# Substitutions in a minibinder against elongation factor P

The surface under study was a patch of β-strands and adjoining loops on elongation factor P from Sphingomonadaceae (the sequence may represent one domain). The binder was a helical protein of 94 residues. All structures and outcomes described here were computed from a structural model and remain unverified by experiment.

Target sequence: MLLALSLAAAAPPAFAVPGGEIGTLPTGRYQCERQDDATGLVSIRIPEGDFRVRASSSYAAEGKRGSYLLTGDHMVMTSGPFEGRAFRRASYGSLREIGSSGEPGKVRCVLGMRVMP

Starting binder: QQPLLSPAAVDAAIKAILQQLKPELFEAVRAQRKAEAEDGDAEVDDDDVEKMVNSQLKGLAKILQDYYAENPGASLQGAADFVRQYIEVIRQVQ

A model of the two together, with the target as the first chain:
């Protein structure tokens, strides 16, 4: 009883963090594919949607660079050639593209090669 | 518990916060661009930095507007802290 009250009293002041803590994605090449509507069993590669996640919330695509913002499991490209693309992180290294209102789309981008020391 | 701000008042507050923090974001992006240049003599074009910063501010504004639409009454102090956290992520080198 008292420990629960102390825990509540010890809670830090809430930072209003949209969608959760700001973080970074695992670095490496993310390869995108679209689920085939007709079967739901076949994925179609979308190589023009691929991007490479770099350090410090940056990515590279189409020979150019951009930035992203990851809050919790919500990621949005904030600049660069893919500015405006948004994703929901489904698992480590797996992103599902979402629409401007948050509706899930059929595109998934998956880390295919990770750079680990 | 807190009186709800109108959508226009929230938007104005977000815009003010972003304009207040824009110089700090600009310098962070400028430093990131300079660090990415392998040649120490390479000049960073401030017009290119400004364009990138404006895109980032537009994205940040959208995120904050959506957040406060879903969380009416949330403190706007958190918006400034959120933007500062983003600036700090840009400053980090791995």
């Amino acid at each position: 009883m008292l420990l629960a009250l102390s825990l509540a009293a010890a809670a830090p002041p809430a930072f209003a963090v949209p969608g959760g803590e700001i973080g970074t994605l695992p670095t490496g090449r993310y390869q995108c594919e679209r689920q085939d509507d007709a079967t739901g069993l076949v994925s179609i590669r979308i190589p023009e949607g691929d991007f490479r996640v770099r350090a410090s919330s940056s990515y590279a695509a189409e020979g150019k660079r951009g930035s992203y913002l990851l809050t919790g499991d919500h990621m949005v490209m904030t600049s660069g050639p893919f500015e405006g693309r948004a994703f929901r992180r489904a698992s480590y290294g797996s992103l599902r593209e979402i629409g401007s209102s948050g509706e899930p789309g059929k595109v998934r981008c998956v880390l295919g090669m990770r750079v680990m020391p | 518990q807190q009186p709800l701000l109108s959508p226009a008042a929230v938007d104005a507050a977000i815009k003010a916060i972003l304009q207040q923090l824009k110089p700090e974001l600009f310098e962070a992006v400028r430093a990131q661009r300079k660090a990415e240049a392998e040649d120490g003599d390479a000049e960073v074009d401030d017009d290119d930095v400004e364009k990138m910063v404006n895109s980032q501010l537009k994205g940040l504004a959208k995120i904050l507007q959506d957040y406060y639409a879903e969380n009416p009454g949330a403190s706007l102090q958190g918006a400034a802290d959120f933007v500062r956290q983003y600036i700090e992520v840009i400053r980090q080198v791995q």

Each mutant was made from the running best and compared with it. Substituted residues belong to the binder, and target residues are marked as such.

## Ser32 and Thr52

The first mutant had serine in place of Gln32 (helix 1) and threonine in place of Met52 (helix 2). The starting design could not be placed reliably on the target, so its residues had no assignable contacts. Predicted recognition of the target was about equal to that of the running best, which was retained. The shorter side chains left the placement unresolved.

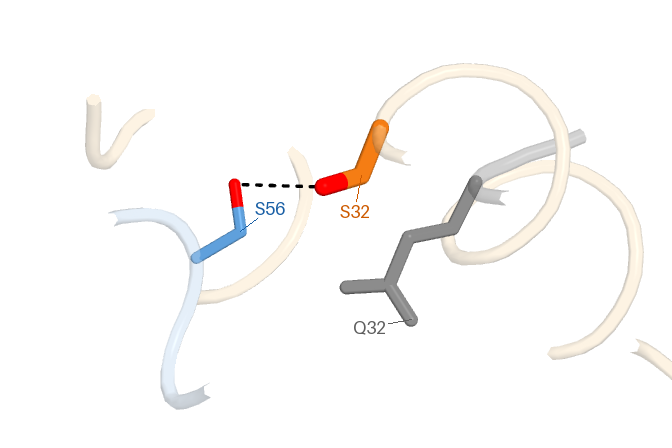
Serine in place of Gln32 near target Ser56, with the old side chain gray, the new one orange and target residues blue. In every panel, a dashed line is a polar contact in that particular model; some don't hold up in repeat predictions, and the text doesn't count them.

## Glu78 and Thr82

Helix 3 received glutamate in place of Gly78 and threonine in place of Phe82. Of the two designs, the better predicted binder was the running best. The mutant had no reliable placement either, so contacts could not explain the loss.

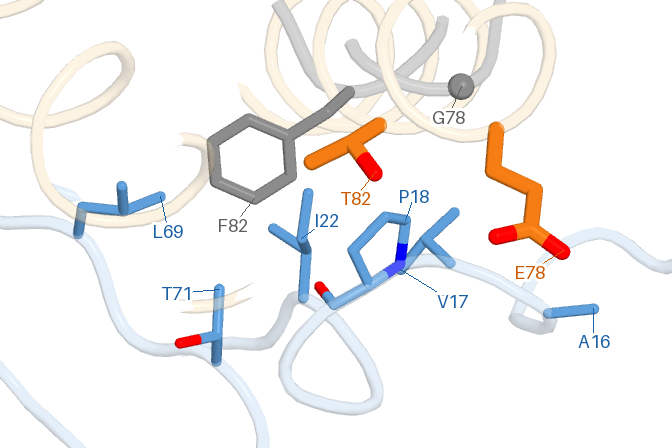
Glutamate in place of Gly78 and threonine in place of Phe82, with target Pro18, Ile22 and Leu69.

## Phe60 and Pro67

Helix 2 received phenylalanine in place of Leu60 and proline in place of Tyr67. Following these substitutions, the binder was expected to bind less tightly. Its position stayed uncertain, though proline, lacking a backbone NH, may have disturbed the helix.

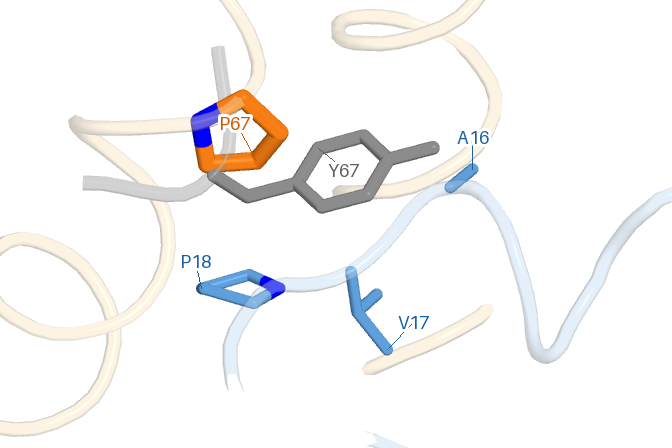
Proline in place of Tyr67 near target Ala16, Val17 and Pro18, with the old binder overlaid on the new pose.

## Glu67

This mutant carried only glutamate in place of Tyr67. Predicted affinity worsened. No interface was resolved, but the result suggested that an aromatic ring suited this position better than a carboxylate.

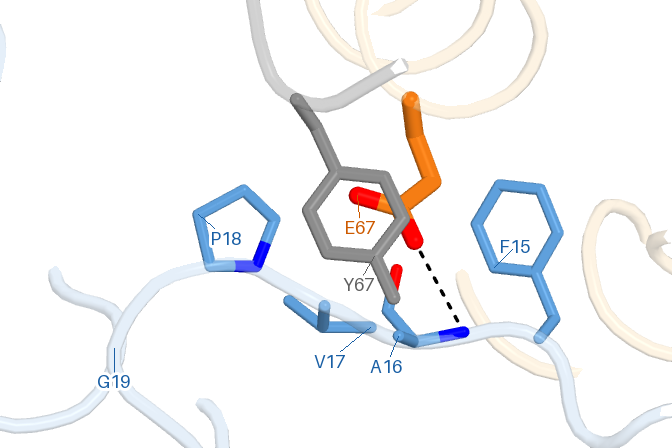
Glutamate in place of Tyr67, with target Phe15 through Gly19.

## Arg5 and Glu67

Arginine in place of Leu5, in a loop, accompanied glutamate in place of Tyr67. Against the target, this form was predicted to perform worse than the running best. It also lacked a dependable pose, and Arg5 did not rescue Glu67.

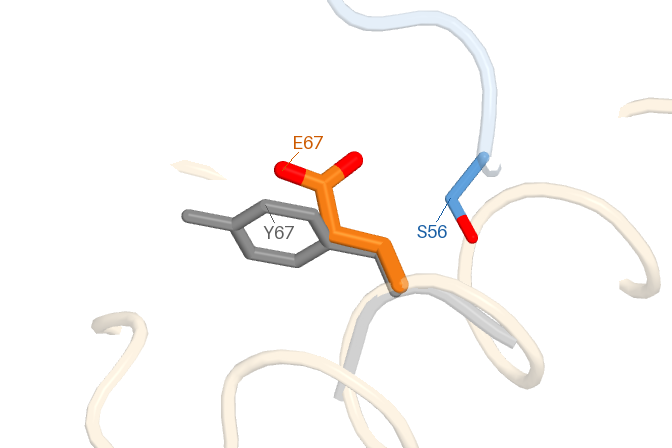
Glutamate in place of Tyr67, with target Ser56 and the old binder overlaid on the new pose.

## Asp36 and Ser78

The next mutant had aspartate in place of Glu36 (helix 1) and serine in place of Gly78. These substitutions left modelled binding essentially unaltered and were not kept. Both were chemically mild, and docking remained ambiguous.

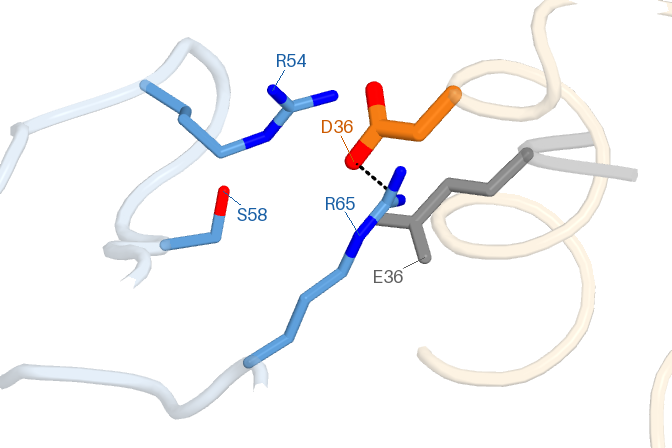
Aspartate in place of Glu36, with target Arg54, Ser58 and Arg65.

## Phe68 and Met82

Phenylalanine in place of Tyr68 (helix 2) was paired with methionine in place of Phe82. In this variant, predicted recognition was poorer than in the running best. Without a settled pose, the cost of losing a hydroxyl could not be separated from that of losing a ring.

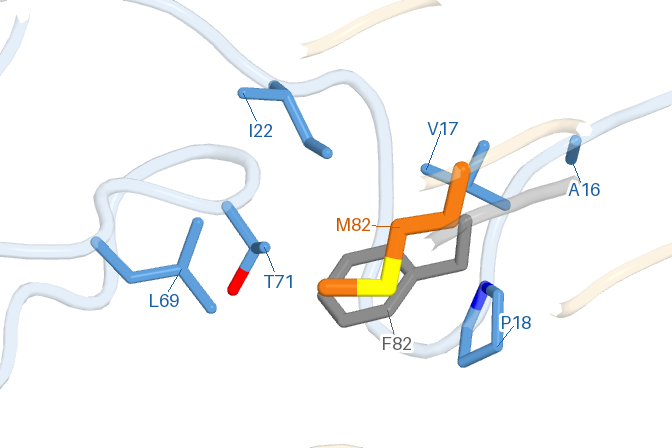
Methionine in place of Phe82, with target Pro18, Ile22, Leu69 and Thr71.

## Arg36

Arginine in place of Glu36 reversed a charge on helix 1. Between this mutant and the running best, the model favored the running best. Repulsion from target arginines was a possible cause, although the placement was too uncertain to show it.

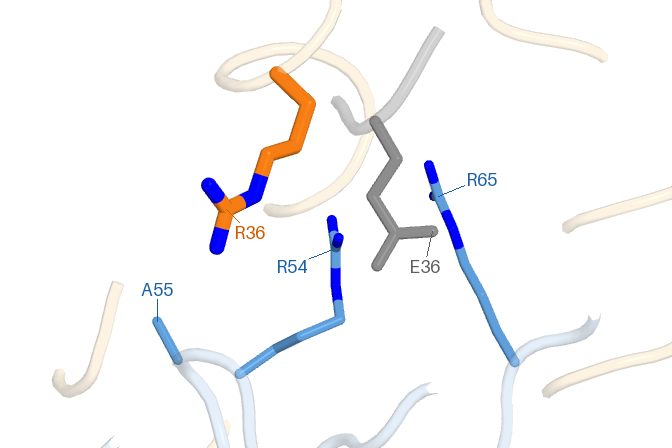
Arginine in place of Glu36, with target Arg54, Ala55 and Arg65.

## Met56

Helix 2 received methionine in place of Gln56, which had no assignable partner. Following this substitution, the binder was predicted to bind far more tightly, and it became the running best. The complex now had a well-defined pose, with Met56 resting against target Ser67. A flexible nonpolar side chain probably cost less to bury there than an amide.

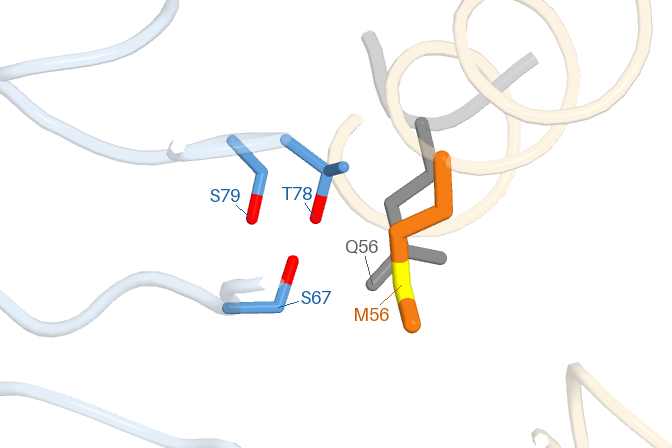
Methionine in place of Gln56, with target Ser67, Thr78 and Ser79.

## Ala59 and Trp67

This mutant had alanine in place of Gly59 (helix 2) and tryptophan in place of Tyr67. Gly59 had made no consistent target contact, while Tyr67 had lain against target Pro18. Predicted affinity improved greatly, and both substitutions were carried forward.

Ala59 reached target Thr78 and Trp67 kept the contact with Pro18, though Glu36 lost its packing against target Arg65. Alanine may have filled a small gap and steadied the helix, and the larger ring may have covered the proline better. Their contributions were not separated.

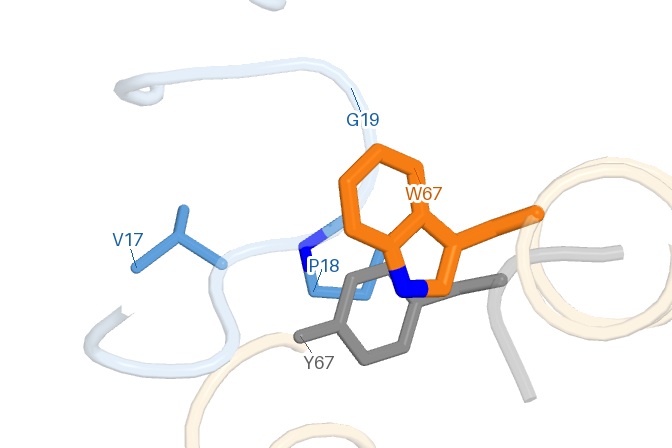
Tryptophan in place of Tyr67, with target Val17, Pro18 and Gly19.

## Ile36 and Thr82

Isoleucine in place of Glu36 was combined with threonine in place of Phe82. Glu36 had formed salt bridges with target Arg54 and Arg65 and a hydrogen bond with target Ser58. Phe82 had nestled among target Val17, Pro18, Ile22, Leu69 and Thr71. This form was predicted to perform worse than the running best.

Ile36 merely leaned on Arg65, while Thr82 touched Ile22 and hydrogen-bonded to the Pro18 backbone. Binder Leu60 and Ile63 gained contacts, and binder Met52 lost its own. Removing the charge pairing, the aromatic packing or both probably outweighed the gains.

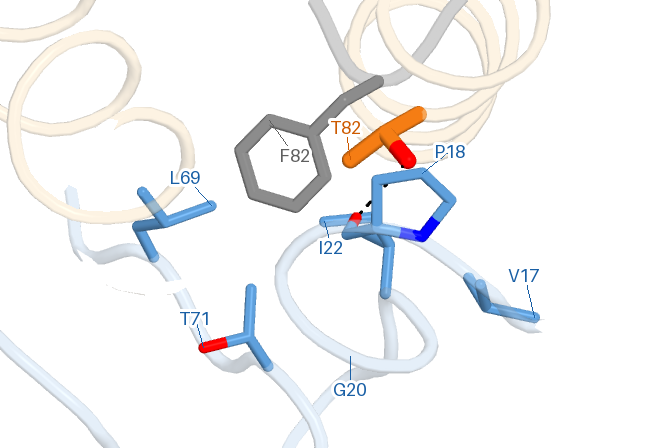
Threonine in place of Phe82, with target Val17, Pro18, Ile22, Leu69 and Thr71.

## His63

Helix 2 received histidine in place of Ile63, which had touched target Leu69. This substitution sharply reduced predicted binding. The binder took a different pose, with His63 against target Ile22 and Ser57 and hydrogen-bonded to the latter. In this background, the polar ring apparently failed to sustain the previous arrangement.

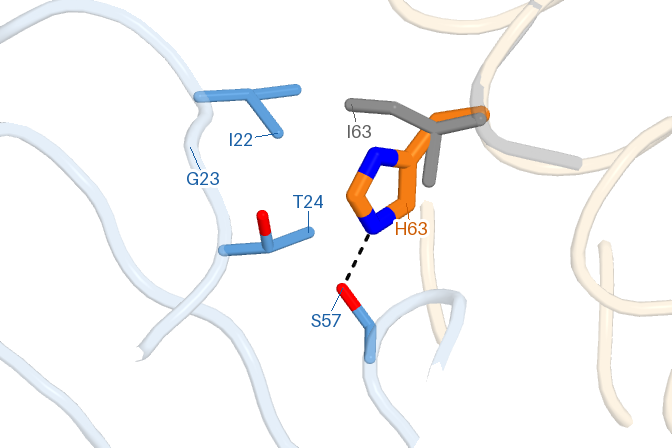
Histidine in place of Ile63 near target Ile22 and Ser57, with the old binder overlaid on the new pose.

## Lys67 and Arg82

Lysine in place of Trp67 and arginine in place of Phe82 removed the rings covering target Pro18 and its nonpolar neighbors. Predicted recognition was far poorer than in the running best. The pose shifted, Lys67 still met Pro18, Arg82 retained only target Val17, and binder Leu64 lost contact with Pro18. Charged side chains were probably ill suited to this hydrophobic patch.

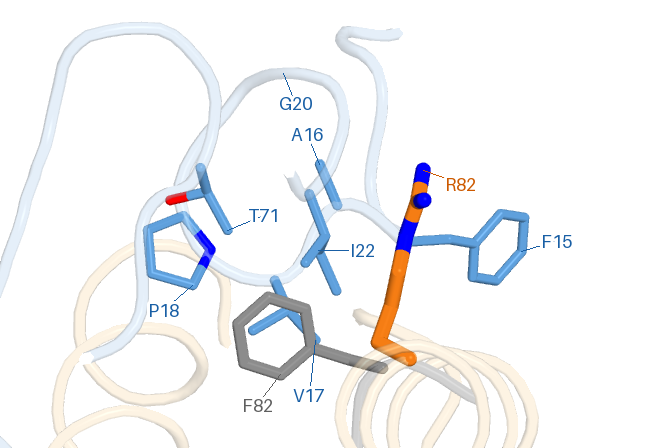
Arginine in place of Phe82, with target Val17, Pro18, Ile22 and Thr71.

## Leu59 and Arg92

This mutant had leucine in place of Ala59 and arginine in place of Gln92, a loop residue. Ala59 had touched target Thr78, and the Gln92 backbone had hydrogen-bonded to target Ser56. Of the two designs, the running best was the better predicted binder. Both interactions survived, and Leu59 also reached target Glu83. The contacts did not explain the loss, though leucine may have crowded the site.

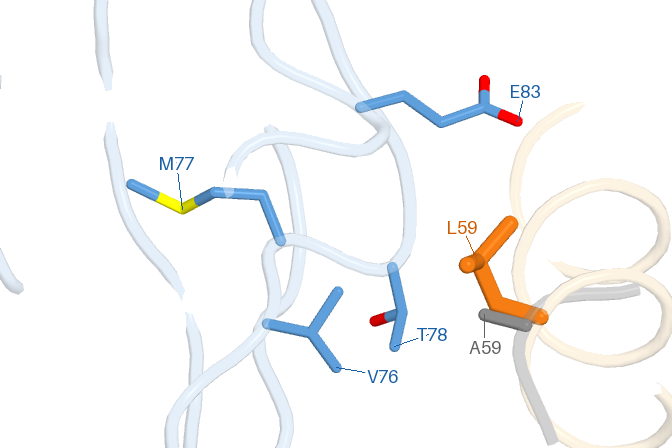
Leucine in place of Ala59, with target Thr78 and Glu83.

## Glu52 and His63

Glutamate in place of Met52 accompanied histidine in place of Ile63. Met52 had lain along target Gly66 and Ser67, and Ile63 against target Leu69. Following these substitutions, the binder was expected to bind more tightly, and it became the running best.

Glu52 formed a salt bridge with target Arg65 and a hydrogen bond with target Ser79. His63 sat against target Leu69 and Thr71 and hydrogen-bonded to the backbone of target Gly19. Because His63 alone had fared much worse, Glu52 may have anchored a pose in which the histidine found a suitable partner. Glu52 was not tested alone.

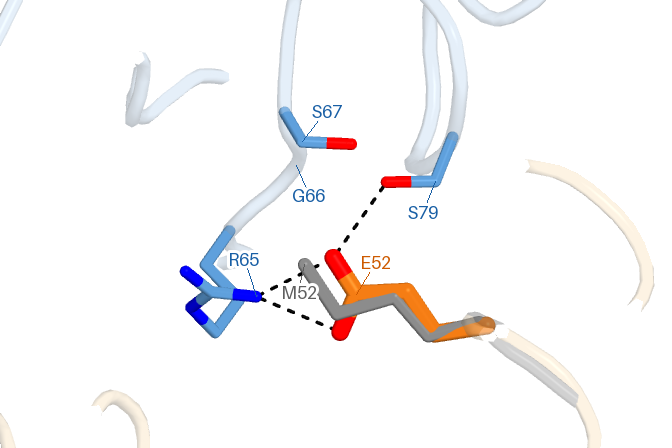
Glutamate in place of Met52, with target Arg65, Gly66, Ser67 and Ser79.

## Leu67 and Leu86

This mutant had leucine in place of Trp67 and leucine in place of Tyr86 (helix 3). Trp67 had covered target Pro18 and Gly19. Tyr86 had rested on target Tyr68 and Leu69, hydrogen-bonding to the Tyr68 backbone and to target Thr78. Predicted affinity worsened greatly.

Leu67 kept only Pro18, and Leu86 touched only target Ile22. Binder Gln85 gained a hydrogen bond to the Ile22 backbone, but Met56 lost its backbone hydrogen bond with Thr78. Hydrophobicity alone seemed insufficient, since leucine offered neither a broad ring nor a hydroxyl.

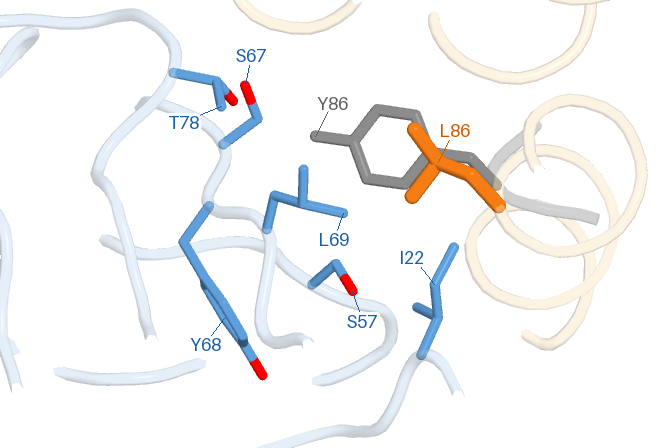
Leucine in place of Tyr86, with target Ile22, Tyr68, Leu69 and Thr78.

## The resulting design

The overall best design carried Glu52, Met56, Ala59, His63 and Trp67, all on helix 2. It had a confidently modelled interface and was predicted to bind far better than the start.

Final binder: QQPLLSPAAVDAAIKAILQQLKPELFEAVRAQRKAEAEDGDAEVDDDDVEKEVNSMLKALAKHLQDWYAENPGASLQGAADFVRQYIEVIRQVQ

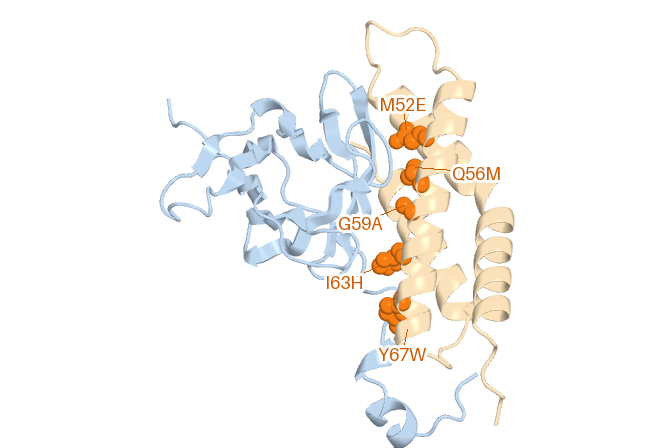
The final complex, with the target pale blue, the binder pale orange and side chains differing from the start as orange spheres.

## What the target wanted from a binder

The predictions favored aromatic side chains at binder positions 67 and 82, over the nonpolar patch around target Pro18, and tyrosine at 86 for both packing and hydrogen bonds. Beside target Ser67 and Thr78, they favored methionine at 56, the only substitution that helped on its own, and a small alanine at 59. Acidic residues at 36 and 52 complemented target Arg65, while histidine at 63 was favored only together with Glu52.

The changes to avoid were loss of the rings at 67, 82 or 86, charge near target Pro18, a basic or nonpolar residue at 36, and possibly bulk at 59. Most of these preferences were inferred from paired substitutions, so individual contributions remained uncertain.